Scientist: The target is a DUF7352 domain-containing protein from Pseudomonadota: MKTIWKYTLQPDIILEMPAGAEVLSVREQGDEINMWALVDPNAEKEERRFMGFGTGHDVPSAMFKKFIGTAHLQGGSLVFHVFETYL

The starting antibody Fv, with heavy (HC) and light (LC) chains each numbered sequentially, is: VH: QVQLVESGGGVVQPGRSLRLSCAASGFTLSKYYMHWVRQAPGKGLEWVAIIFGSLGYSYYADSVKGRFTISRDNSKNTLHLQMNSLRAEDTAIYYCAREQFYNKGYSPHYGMTVWGQGTTVTVSS VL: QSVLTQPPSVSEAPRQRVTISCSGSSSNEEDMNINWYQQFPGKAPKLLIYYNDERPSGVSDRFSGSKSGTSASLAISGLQSEDEAYYYCAAFHYWIADGVFGGGTKLTVL

Folding the sequences together gives this model.
């Protein structure tokens, strides 16, 4: 049985997530940037890494596996683009 | 054994520069969020700077922006604080600290759990 | 830069309960999580509470934290003489790049 879990992100973070977790979306809630994933709670945990980049910042594309989404903080004055990256 | 050891403190005149070092052992420094925190004589803790991430994102307290630079030498597993244009109010014990992440259910949490013993900087004529 | 305001000192008798307040001055602090640090004279700080109300392993359940809006509290029950120390609240937000310690509170056990 699968369920949806919420993860609070940081600009460069390694999370322990159930193996095979499927990232669904990323969105701001207040001044937090949160990510939701479809998970099997009984799966063994694995490490997955996520990074956020501001608009106009250098992004070393060789590091990232997948674009997740864009979040807006402080009424849109801070914009971050979230990627899953290699460990 | 996880350990942080600061060095490079001393007595300097206003307007001069000083470079602090923090040697890390027992962990890979670049995998963690690292801070400098200072404490003036008889005063409270004041956050100074942070460096984190593989790209070395760094942020500074307003009181030191433009004068201080946090950096790391990953080959030596050492954190640095370059302090330029020193002022009397920069007189303090300077600590380096490592952020600990706590994974509690869906949210990672964090706090500075590993601290050095500090190095003293005195800025006076 | 954000400001966290704490009373300069608090005191209470042994075995009693004391609270130490921490108040934010801007709307940023409403969304920021509060940590608490204990510092004995001449020693480096020690993390006591993280994420407003969580205790690291090894911290006594006599220490508890809470937060409502921009206001946070550290409570210490069953006061002991070895609880005499300085206590600092702190808030860090890594997306906004904003970090601050409160001014610190000296706890005296009477």

Colleague: Every structure and outcome here is a computer prediction, with nothing measured in a lab.

Scientist: What does LC W95->V do?

Colleague: It underperforms badly in silico. The CDR-L3 tryptophan hydrogen-bonds to the backbone of target L9 and nestles among target L9, Q10, P11, I33, G52, L73 and F80. With valine, no reliable bound pose emerges, probably because it is too small to fill this largely hydrophobic pocket and lacks a side-chain donor.

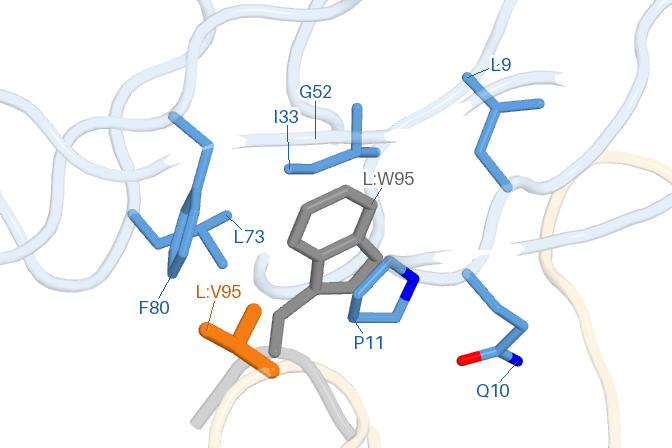
LC W95->V overlaid on the earlier pose near target L9, I33, L73 and F80, with the old side chain gray, the new one orange and target residues blue. Dashes in these pictures mark polar contacts in a single prediction; some don't hold up in repeat predictions, and the text doesn't count them.

Scientist: And next door, LC Y94->T?

Colleague: That mutant underperforms too. Tyrosine rests against target Q10 and P11, while threonine leaves the complex's arrangement uncertain. Aromatic rings pack well on proline, so losing the ring may be the cost.

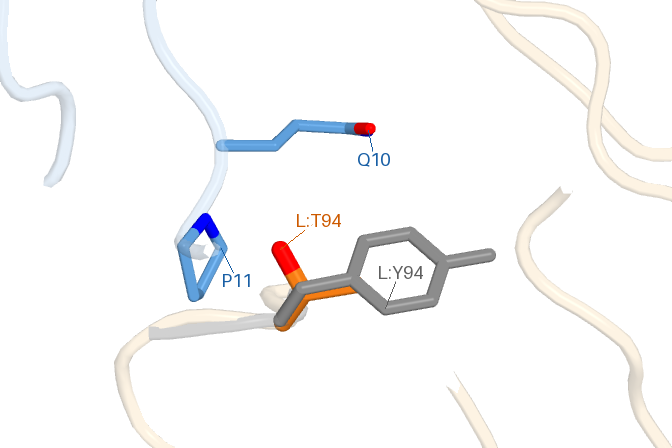
LC Y94->T beside target Q10 and P11.

Scientist: How about LC I96->L?

Colleague: It ties with the starting design, so isoleucine stays. Both side chains touch target D31 and Q74, as suits two aliphatic residues of the same size.

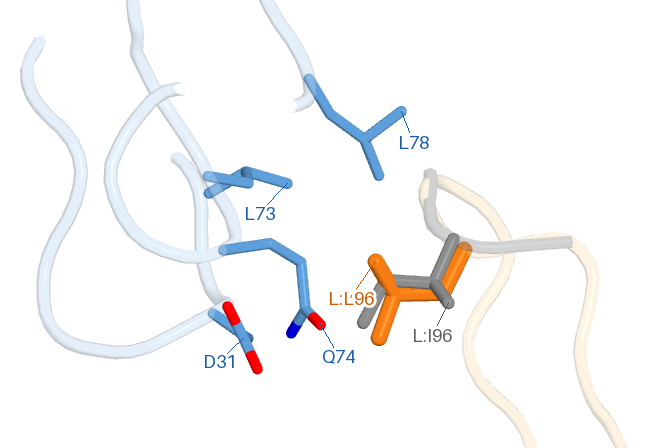
LC I96->L with target D31, L73, Q74 and L78.

Scientist: What happens with HC P108->W, in CDR-H3?

Colleague: The swap underperforms in silico. Proline sits on target T8 and I13, whereas tryptophan lies against target Y7, L15 and E16. HC Y33 and F52 gain contacts, but HC Y106 loses target K6. The bulky ring may displace a loop that proline holds in shape.

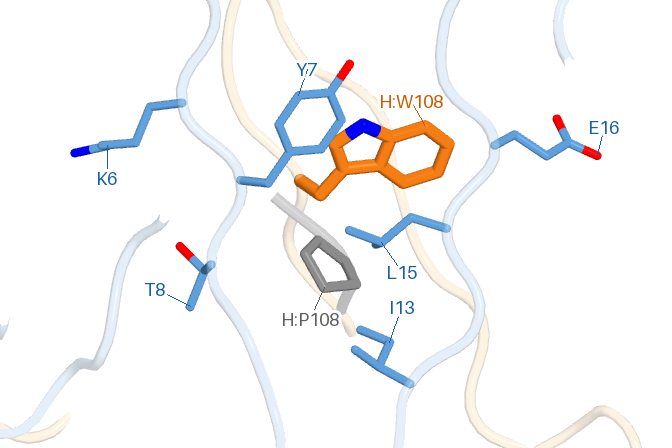
HC P108->W among target Y7, T8, I13, L15 and E16.

Scientist: Suppose we combine HC P108->K, HC Y110->F and LC W95->Y?

Colleague: Together they underperform by a wide margin. The original residues cover target T8 and I13, target Q10, and the pocket, respectively, and the mutant has no dependable pose. Losing tryptophan is a plausible cause, but the swaps can't be separated.

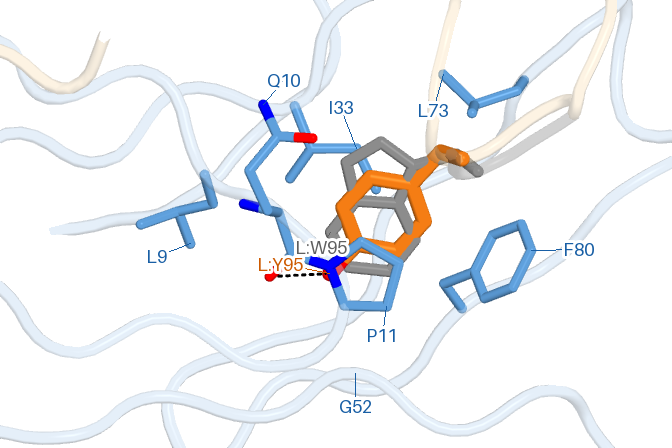
LC W95->Y with target L9, P11, I33, L73 and F80.

Scientist: What about HC N103->Q?

Colleague: It outperforms the starting design in silico and becomes the running best. Asparagine only grazes target L15 and E16. Glutamine hydrogen-bonds to the backbone of target K6 and packs against target Y7, so the extra methylene seems to bring the amide within reach of that strand.

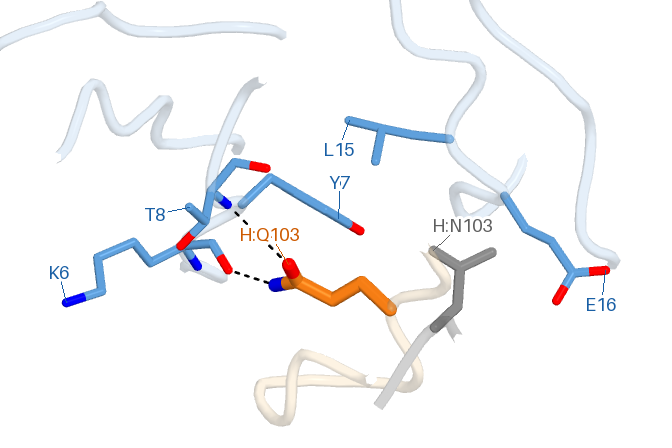
HC N103->Q near target K6, Y7, L15 and E16.

Scientist: On that background, how do LC Y94->Q, W95->Y and I96->Y fare together?

Colleague: They heavily underperform the running best. The original stretch spans target P11, the pocket, and target D31, Q74 and L78, and no convincing pose survives its replacement. No single swap can be blamed, though again a mutant with tyrosine at LC 95 falls short.

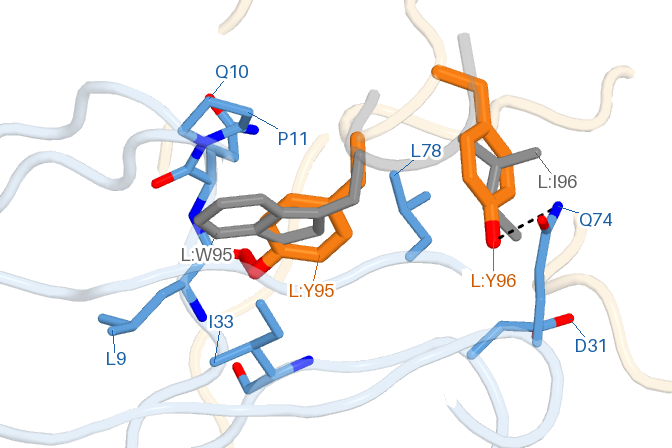
LC W95->Y and I96->Y with target L9, P11, D31, I33, Q74 and L78.

Scientist: And HC F52->L, in CDR-H2?

Colleague: The prediction hardly moves, and phenylalanine is retained. Leucine covers target P11 as the ring does, while HC P108 picks up target T8. A nonaromatic hydrophobe appears sufficient on this side of the target's proline.

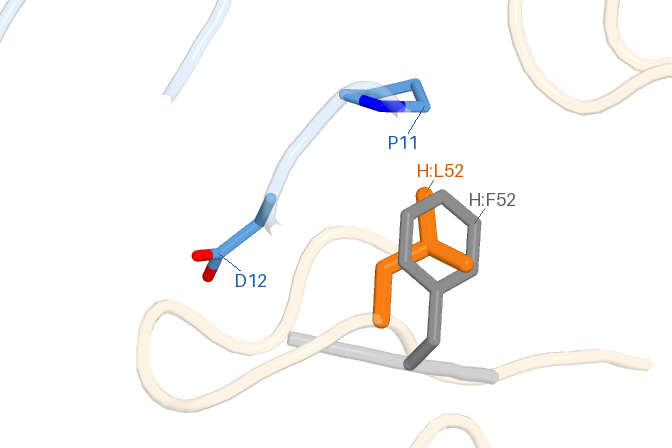
HC F52->L beside target P11 and D12.

Scientist: What does LC Y51->T change?

Colleague: It comes out level with the running best and isn't kept. The CDR-L2 tyrosine hydrogen-bonds to and leans on target E32, while threonine has no lasting contact with the target. That interaction looks dispensable.

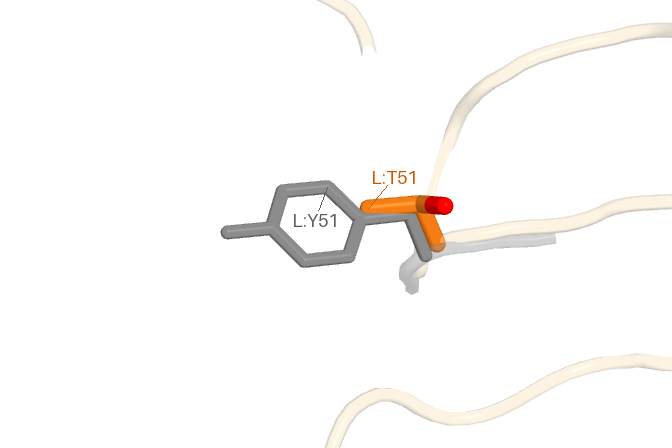
LC Y51->T, with the old binder overlaid on the new pose and no target residue near enough to draw.

Scientist: How does HC Y106->L do?

Colleague: Another draw, so tyrosine remains. In the running best it has no consistent target partner, and leucine reaches target W5. That added hydrophobic contact brings no clear predicted benefit.

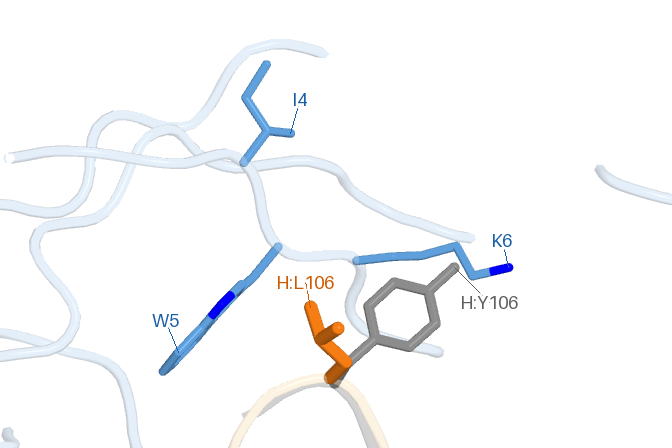
HC Y106->L near target I4, W5 and K6.

Scientist: What of LC D31->L, H93->I and W95->M combined?

Colleague: This mutant underperforms severely in silico. LC D31 sits near the like-charged target D31, LC H93 hydrogen-bonds to that target residue's backbone, and LC W95 fills the pocket. The mutant can't be placed with confidence. Any relief of charge repulsion may be outweighed by losing the histidine's bond or the tryptophan.

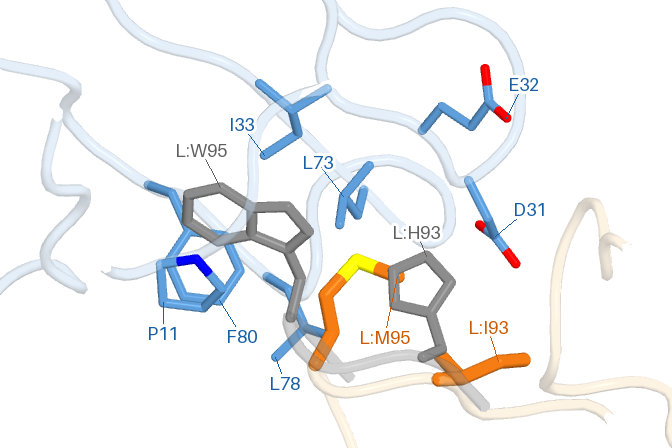
LC W95->M and H93->I overlaid on the earlier pose near target D31, I33, L73 and F80.

Scientist: And HC S54->D, HC G105->L and LC I96->W?

Colleague: The trio underperforms the running best. At HC 54, aspartate replaces hydrogen bonds to target D12 and R49 with a salt bridge to R49 and contact with target M63. HC L105 packs on target W5, which glycine only skims. LC W96 adds target L73 to isoleucine's partners. These gains don't explain the decline, and no swap is isolated.

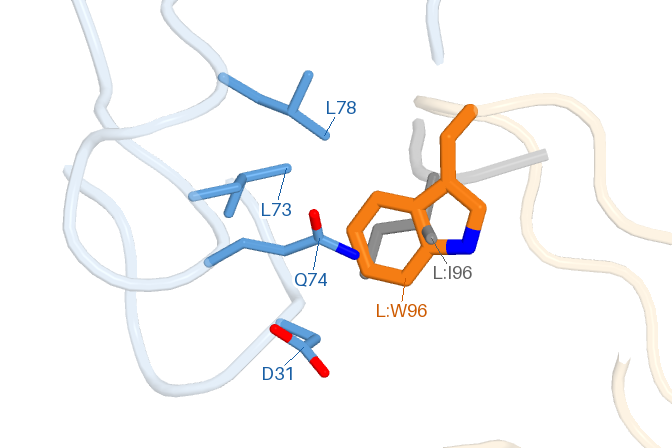
LC I96->W with target D31, L73, Q74 and L78.

Scientist: What about HC Y57->R, HC Y106->P and LC Y94->F?

Colleague: They outperform by a large margin in silico, and all three enter the running best. At HC 57, tyrosine just brushes target G52 and F53, whereas arginine packs on F53 and hydrogen-bonds to the backbones of target P11 and G52. Its long side chain and multiple donors suit backbone carbonyls.

HC P106 settles against target W5 and Y7, where tyrosine has no stable contact, and LC F94 keeps a ring on target P11. Elsewhere, HC L55 gains target V59 and HC Q103 gains target L15, while HC F101 loses target Q10. The credit belongs to the combination.

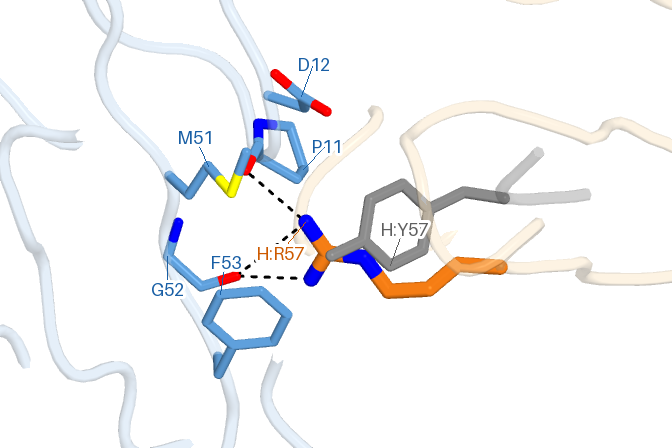
HC Y57->R with target P11, D12, G52 and F53.

Scientist: From there, what does HC S54->I do?

Colleague: It outperforms the running best and takes its place. Serine by now has only glancing contacts, including target D12 and R49. Isoleucine packs against target P60 and M63, a nonpolar patch that presumably suits a hydrophobic side chain better.

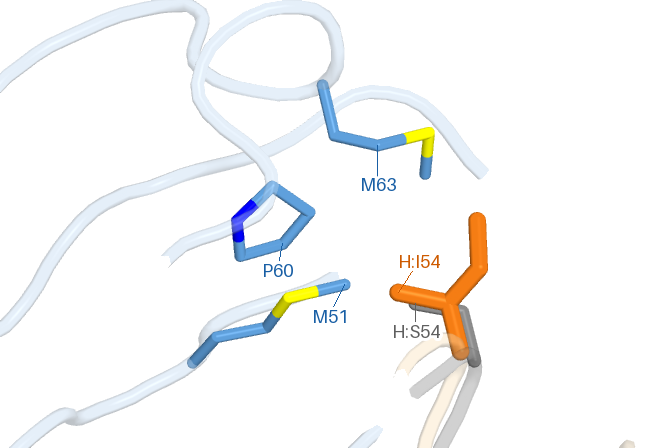
HC S54->I beside target M51, P60 and M63.

Scientist: And HC Y33->E, in CDR-H1?

Colleague: In silico it underperforms drastically. Tyrosine packs against target D12 and hydrogen-bonds to its backbone, while glutamate scarcely reaches it. HC I54 gains target R49, but HC L55 loses target D58 and V59. Losing the ring and its hydrogen bond, and placing a negative charge near an aspartate, probably all hurt.

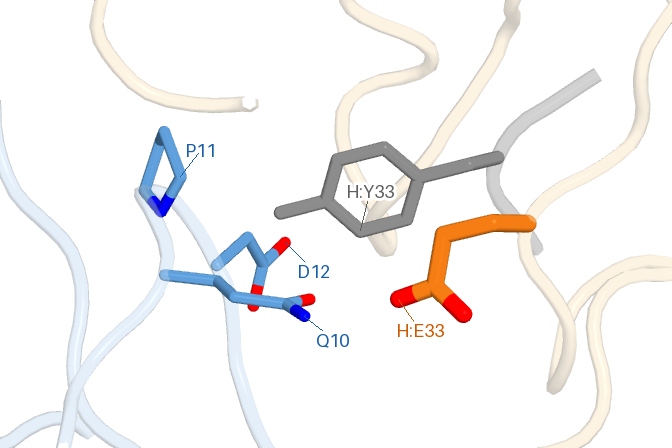
HC Y33->E near target Q10, P11 and D12.

Scientist: Which design is best overall?

Colleague: The one carrying HC S54->I, Y57->R, N103->Q and Y106->P with LC Y94->F. It far outperforms the start in silico, with a confidently predicted interface: VH: QVQLVESGGGVVQPGRSLRLSCAASGFTLSKYYMHWVRQAPGKGLEWVAIIFGILGRSYYADSVKGRFTISRDNSKNTLHLQMNSLRAEDTAIYYCAREQFYQKGPSPHYGMTVWGQGTTVTVSS VL: QSVLTQPPSVSEAPRQRVTISCSGSSSNEEDMNINWYQQFPGKAPKLLIYYNDERPSGVSDRFSGSKSGTSASLAISGLQSEDEAYYYCAAFHFWIADGVFGGGTKLTVL

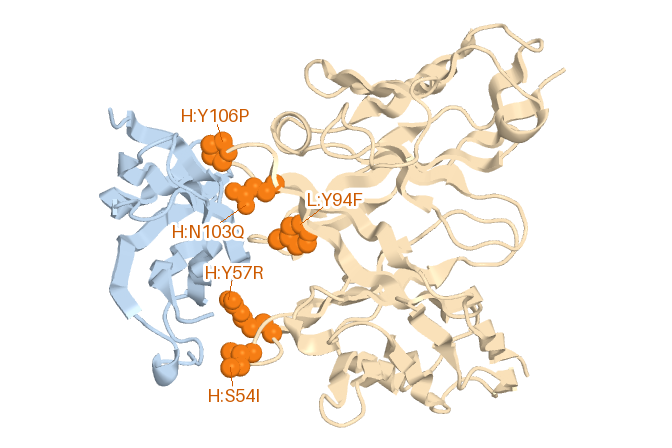
The final complex, with the target pale blue, the binder pale orange and side chains differing from the start as orange spheres.

Scientist: So what does this target want from a binder?

Colleague: The predictions favor tryptophan at LC 95 in the pocket around target L9, I33, L73 and F80, an aromatic ring at LC 94 on target P11, and tyrosine at HC 33 against target D12. They also favor isoleucine at HC 54 on target P60 and M63, proline at HC 108, and glutamine at HC 103, whose backbone partner ends up being target E16. HC R57 and P106 are supported as part of a combination.

Leucine is tolerated at HC 52 and LC 96, as is threonine at LC 51. The predictions argue against replacing LC W95, losing the ring at LC 94, putting tryptophan at HC 108, or giving HC 33 an acidic side chain.